# Substitutions in a minibinder against a fungal tautomerase-like protein

The target is a tautomerase cis-CaaD-like domain-containing protein from Mytilinidiaceae: MPFYDIHHHFPLDQTQRGEIASRITALHCTHFTTPSLFLNIRFTQDDAKNISTYVGGERVGINYIHAHIRPRKTPADSEVRELYNSLIIQIAAIWQDILGYSAYRETGSLETPMNPHSVFVLDDIAAGYEQGFLLPEAGGDKRWIEENMREFERRANAEAPCEDHDMQRLVKEIHAREDLS

The starting binder has 68 residues: MSEKEREIRKDLLKKLKEHYKKAPPKVQKMVEDYIKKKGGNLSNREIFILVMMARNPENAEVHLSFLQ

The two are predicted to dock like this:
């Protein structure tokens, strides 16, 4: 039930955006018990003629990622911190794998500005609404799925013109993933 | 393979040798184990990731995860 807000100065084509989004979705689902339907990712390219980012007081185009997640009840313990740091490092590596190779092919240099300048985890989703549902607290996803499974199935079984392909995929994922059921 | 792809491969292999020599023994073994697993059949992108592993050894396991 995260929201990944991806800002980039370096141009990304739709194949690169799709691969980044797919890998971040899989990464998040590995770290948490979140159904993939409830992962949201947005890409925003800066305006090269009107750069509005500053680092150390200098105006500069940067790539950066804000990972908005639901707060944990025990933030700042070493286990939660390590989980967040692991998530951050792997997001940066996804960029390097996808975008660093592209930059190397164009420039011949391993010294590229392709790294994300920053990746922040922001545990600031105090409450949310997605797909017609109020979201559970972080870590409450399995119980929330159990409580709403009848409604998920009802919507997934709806016939034309009320077909709900998102719910069909959600129900299929819940049955396939051991950590959700 | 195109002439451009062959030139890229040559440069990547040069960079891999350079960074491999400087990498810690643990990371050198990770690189060697992956090359052996693939029987030397590596794409240019795979070689690039091995270069990044050797160049950034503190993040080597993360880079290795992208080869799987």

The target site is largely helical, taking in Arg23 and a stretch from Ile89 to Arg105, with loop residues Leu110, Glu111 and Asn115 alongside. Every structure and binding effect described here is computed, not measured. Each design makes substitutions in the template, the best binder so far, and is compared with it.

## 1. Lys15→Leu and Phe48→Asn

Both original binder residues touch target Tyr104 and Leu110, and Phe48 also meets Gly100 and Tyr101. Should we expect these substitutions to improve the binder?

No, expect a steep decline. No reliable pose emerges. Small, polar asparagine probably cannot cover the patch that the phenyl ring does, though Leu15 may share the blame.

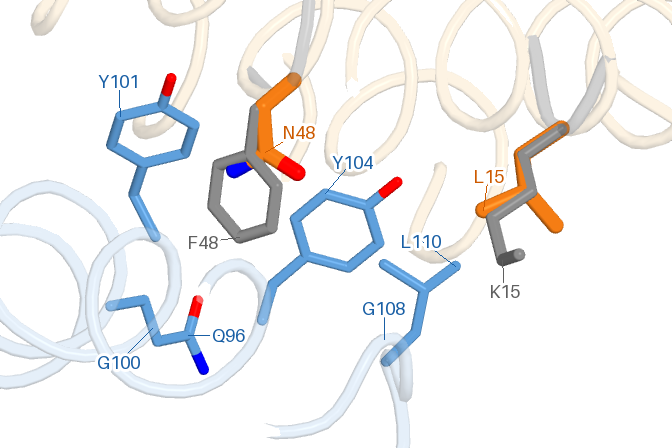
Lys15→Leu and Phe48→Asn, overlaid on the template's pose near target Tyr104 and Leu110, with old side chains gray, new ones orange and target residues blue. Throughout, dashed lines are the polar contacts of just the one model drawn; the text goes by what most predictions agree on, which may be fewer bonds.

## 2. Lys15→Tyr and Phe48→Tyr

The same two residues, both on target Tyr104 and Leu110, become tyrosines. Does this variant bind less well than the template?

No, it is predicted to bind about as well. Tyr15 keeps lysine's partners, while Tyr48 leaves Leu110 and hydrogen-bonds to the target's Gly100 backbone. Binder Asp11 and Arg45 each lose a polar contact, so gains and losses may cancel.

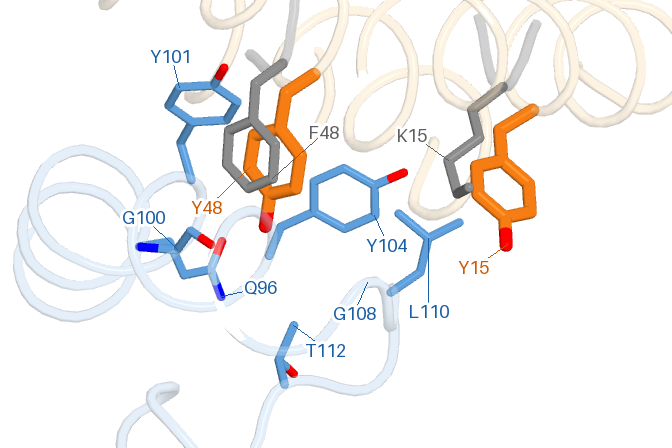
Lys15→Tyr and Phe48→Tyr beside target Gly100, Tyr104 and Leu110.

## 3. Phe48→Asn and Val62→Glu

Phe48 covers the patch around target Tyr104, while Val62, on binder helix 4, lies against target Ile89, Gln90 and Ala93. How do these substitutions alter recognition?

Predicted recognition worsens sharply, leaving no trustworthy pose. Both put polar groups where nonpolar side chains packed, and either could be responsible.

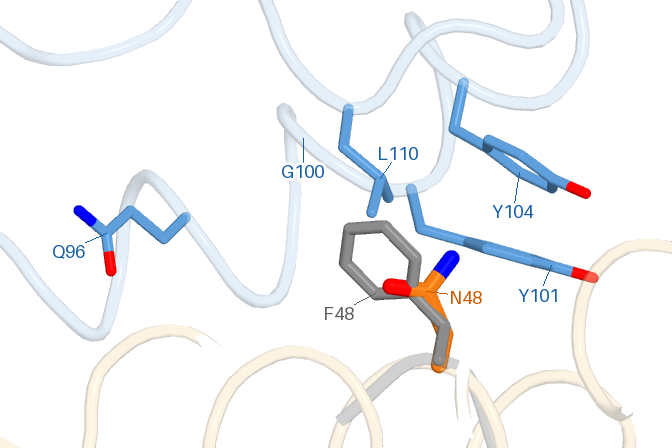
Phe48→Asn, overlaid on the template's pose near target Tyr101, Tyr104 and Leu110.

## 4. Glu5→Gln and Phe48→Tyr

Glu5, on binder helix 1, forms a salt bridge with target Arg105, and Phe48 sits against target Tyr101 and Tyr104. Briefly, what happens to binding?

Little or nothing, in the prediction. Gln5 makes no lasting contact, while Tyr48 keeps the ring's packing and hydrogen-bonds to the target's Gln96 backbone. The salt bridge seems dispensable here, though new contacts from binder Met52 and Asn59 may compensate.

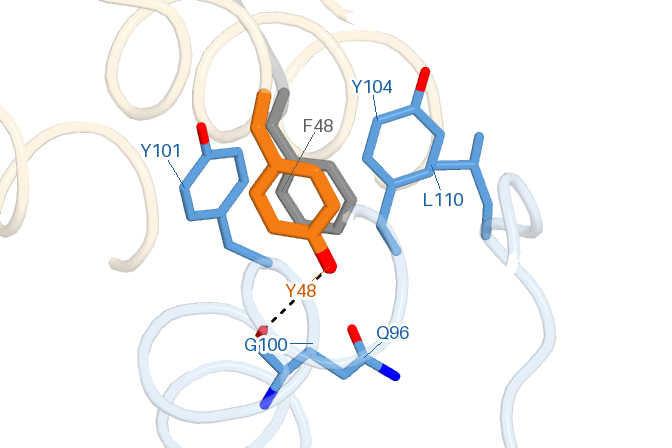
Phe48→Tyr among target Gln96, Tyr101, Tyr104 and Leu110.

## 5. Asn59→Gln and His63→Leu

On binder helix 4, Asn59 only grazes target Ile89, and His63 hydrogen-bonds to target Gln96. Judging this variant, does binding drop?

No, predicted binding climbs, and this becomes the template. Gln59 rests on target Ile89 and Ala93, and Leu63 on Ala93. Binder Arg45 trades its salt bridge with target Glu19 for a hydrogen bond to the Asp97 backbone. Covering alanine's small nonpolar surface plausibly outweighs the lost bonds, but neither substitution is tested alone.

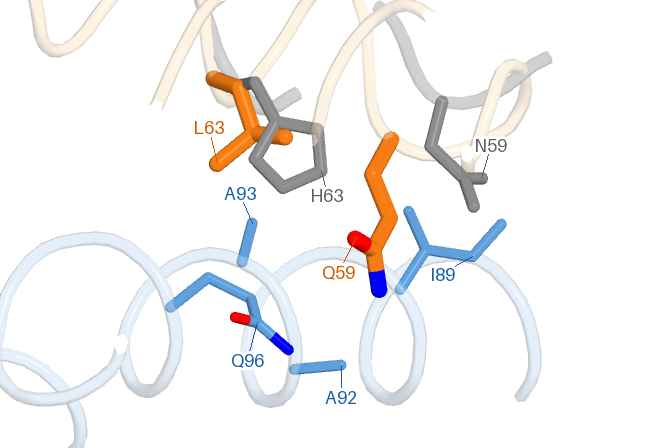
Asn59→Gln and His63→Leu near target Ile89, Ala93 and Gln96.

## 6. Tyr20→Phe

Tyr20, on binder helix 1, has no lasting contact with the target. If we remove its hydroxyl, should we expect improvement?

No, expect no meaningful change. Phe20 also stays clear of the target, which probably explains the indifference.

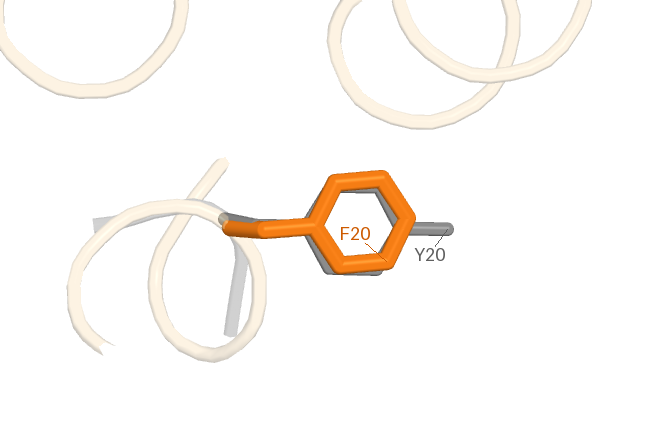
Tyr20→Phe, with no target residue close enough to draw.

## 7. Val62→Trp

Val62 now packs against target Gln90 and Ala93. Does the tryptophan variant bind less well than the template?

Yes, it is predicted to bind less well. Trp62 meets target Ala92 and Asn115 instead, and binder Leu63 loses Ala93. Despite new contacts along binder helix 3, the bulky ring appears to unseat helix 4.

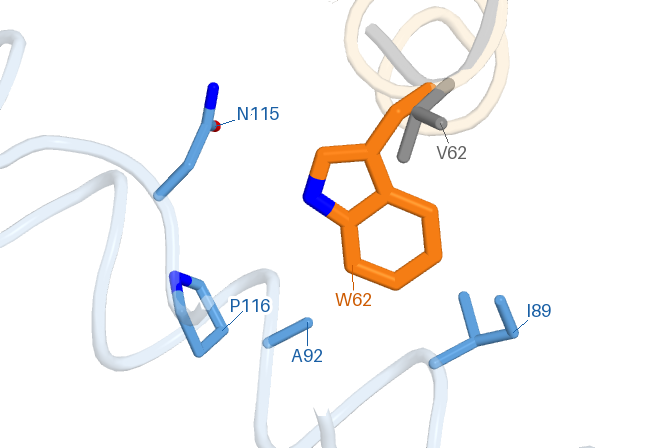
Val62→Trp near target Ala92 and Asn115, with the old binder overlaid on the new pose.

## 8. Phe66→Trp

Phe66, near the binder's end, rests on target Ala93, Ile94 and Asp97. How does tryptophan alter recognition?

Modelled recognition worsens. Trp66 keeps Ile94 and reaches target Arg23 but gives up Ala93 and Asp97. The larger ring apparently fits this stretch of helix less snugly.

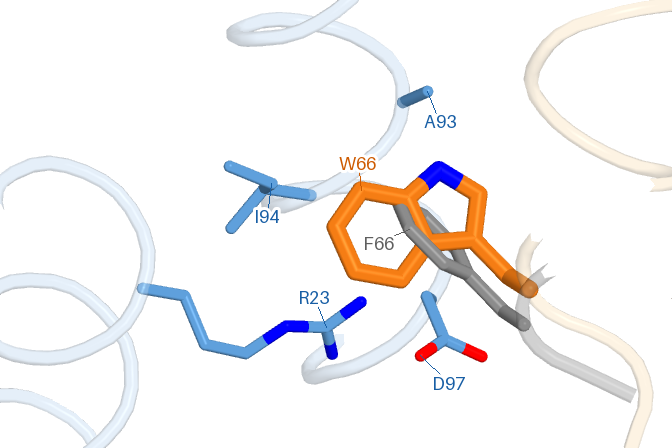
Phe66→Trp among target Arg23, Ala93, Ile94 and Asp97.

## 9. Glu5→Asn and Phe48→Leu

Glu5 pairs with target Arg105, and Phe48 spans target Gly100, Tyr101, Tyr104 and Leu110. In short, what do these substitutions do to binding?

They are predicted to impair it severely. Asn5 hydrogen-bonds to Arg105, while Leu48 retains both tyrosines and gains target Pro113 but loses Gly100 and Leu110. Since design 4 tolerates losing the salt bridge, the missing aromatic ring is the likelier cause.

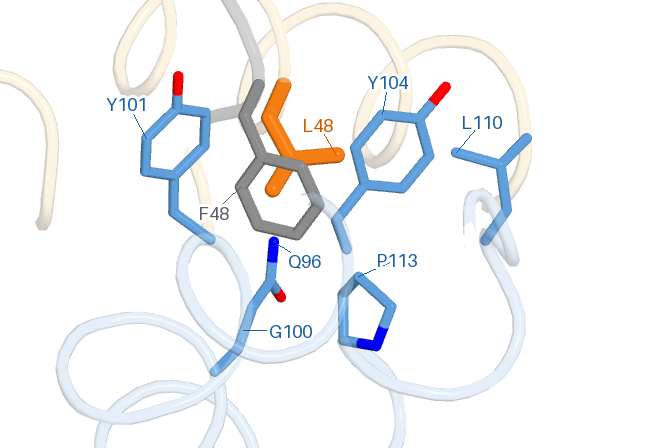
Phe48→Leu near target Tyr101, Tyr104, Leu110 and Pro113.

## 10. Asn56→Phe

Asn56 lies in the loop between binder helices 3 and 4, without a steady target partner. Does binding drop with phenylalanine here?

No, computed binding rises, and the substitution joins the template. Phe56 only brushes target Gln96, and binder Glu58 gains contact with target Ile89. The ring might steady the loop, but these modest contacts do not clearly explain the gain.

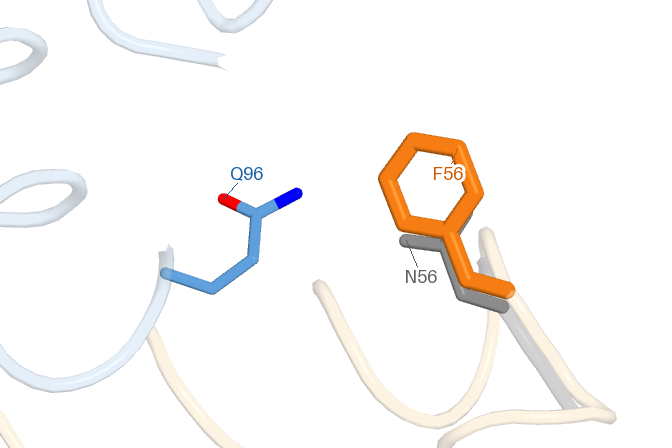
Asn56→Phe near target Gln96.

## 11. Lys15→Tyr and Val51→Ile

Lys15 lies against target Tyr104 and Leu110, and Val51, on binder helix 3, also touches Leu110. Should we expect this pair to improve the binder?

Yes, improvement is expected, and both are carried forward. The new residues keep the same partners, while binder Met52 gains target Gln96 and Asp11 loses its hydrogen bond to Tyr104. More nonpolar surface around Leu110 may help. Tyr15 brings no net gain in design 2, with a different companion, so the credit stays with the pair.

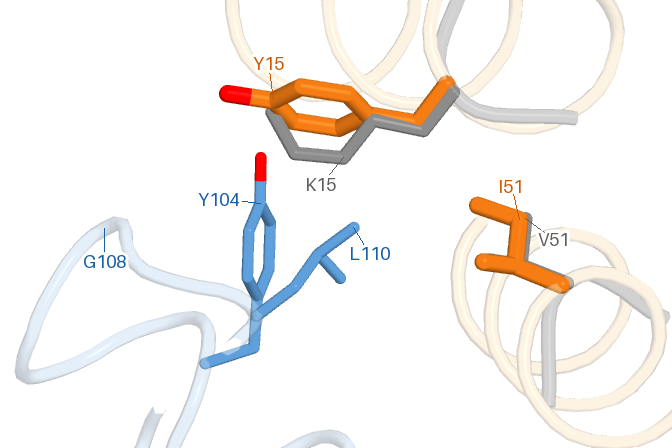
Lys15→Tyr and Val51→Ile around target Tyr104 and Leu110.

## 12. Asp11→Met and Arg55→Tyr

Asp11 now just skims target Tyr104. Arg55 packs against target Leu110, hydrogen-bonds to its backbone and forms a salt bridge with Glu111. Does this variant bind less well than the template?

Yes, far less well in the prediction, with no dependable pose. Tyrosine cannot supply arginine's charge, which probably matters beside Glu111, although Met11 is not cleared.

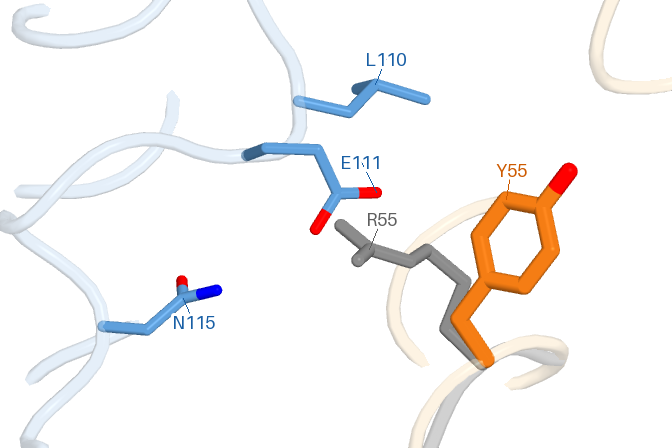
Arg55→Tyr, overlaid on the template's pose near target Leu110 and Glu111.

## 13. Asp11→Asn and Gln59→Lys

Asp11 makes slight contact with target Tyr104, and Gln59 now lies on target Ala92 and Ala93. How do these substitutions alter recognition?

Recognition is predicted to worsen. Asn11 remains marginal, while Lys59 keeps both alanines, adds target Ile89 and hydrogen-bonds to Gln96. The contacts do not explain the decline; partly burying a charge may carry a cost.

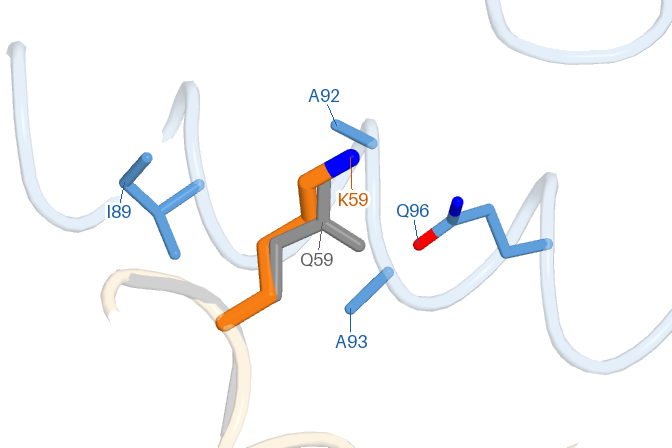
Gln59→Lys near target Ile89, Ala92, Ala93 and Gln96.

## 14. Leu12→Tyr

Leu12, on binder helix 1, packs against target Tyr104. Briefly, what does tyrosine do to binding?

It impairs predicted binding greatly. Tyr12 touches both target Tyr101 and Tyr104, but binder Phe48 loses Tyr104 and Ile51 loses Leu110. The bigger side chain seems to crowd its neighbours out of their packing.

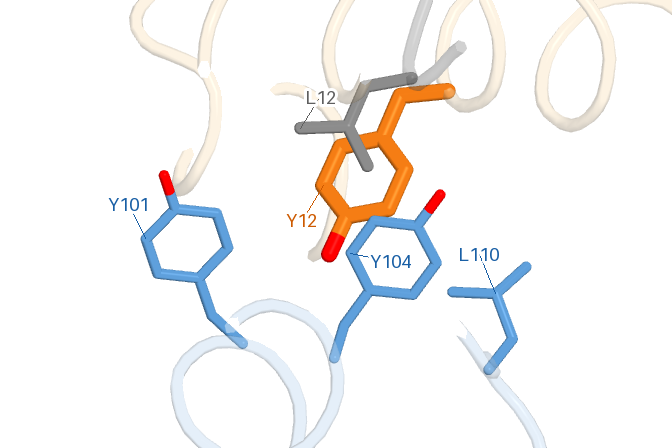
Leu12→Tyr near target Tyr101, Tyr104 and Leu110.

## 15. Glu5→Val and Leu63→Tyr

Glu5 holds its salt bridge to target Arg105, and Leu63 sits on target Ala93. Judging this variant, does binding drop?

Yes, predicted binding plunges, and no convincing pose is found. Tyrosine may be too large for the space over Ala93, though valine's effect cannot be separated from it.

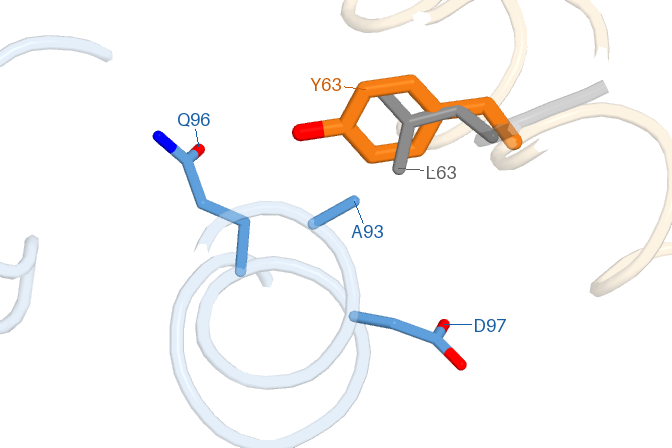
Leu63→Tyr, overlaid on the template's pose near target Ala93, Gln96 and Asp97.

## 16. Arg45→Tyr

Arg45, on binder helix 3, holds target Asp97 by a salt bridge and a backbone hydrogen bond, and packs against Tyr101. Should we expect tyrosine to improve the binder?

No, expect a large decline. Tyr45 still touches Tyr101 and hydrogen-bonds to Asp97, suggesting that a neutral hydroxyl is a poor replacement for arginine's charged grip.

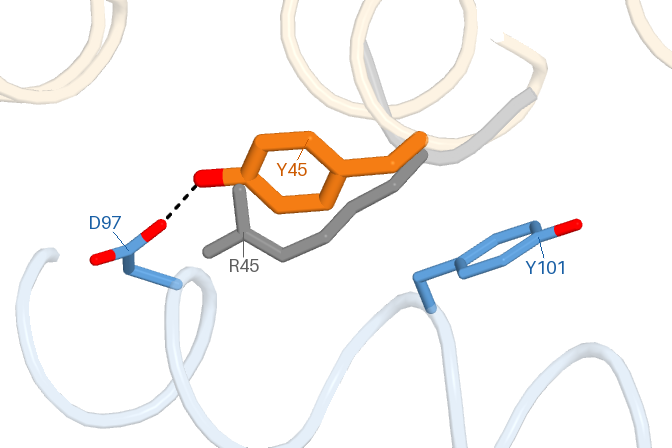
Arg45→Tyr beside target Asp97 and Tyr101.

## What does this target want from a binder?

The best binder is design 11, carrying Lys15→Tyr, Val51→Ile, Asn56→Phe, Asn59→Gln and His63→Leu. It has a confidently modelled interface and is predicted to bind far better than the starting binder.

Its sequence is: MSEKEREIRKDLLKYLKEHYKKAPPKVQKMVEDYIKKKGGNLSNREIFILIMMARFPEQAEVLLSFLQ

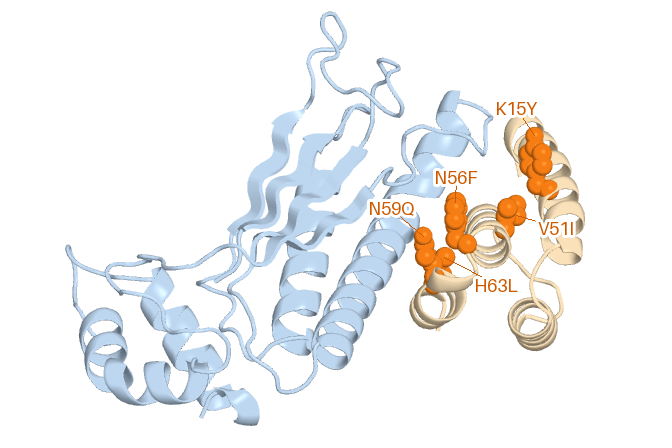
The final complex, with the target pale blue, the binder pale orange and substituted side chains as orange spheres.

The predictions favor a nonpolar cluster over target Tyr104 and Leu110: phenylalanine or tyrosine at binder position 48, leucine at 12, and Tyr15 together with Ile51. Around target Ala93 they favor Gln59 with Leu63, compact Val62 and Phe66. Phenylalanine is also preferred at binder position 56, where it finally rests on target Asn115.

They favor keeping binder Arg45 opposite target Asp97 and, less certainly, Arg55 opposite Glu111. The binder's Glu5 salt bridge looks more negotiable.

They argue against larger rings at binder positions 12, 62 and 66. From paired substitutions only, they also discourage losing the ring at 48, tyrosine at 63, and charges at 59 or 62. Extra contacts alone do not ensure better predicted binding, especially when they displace existing packing.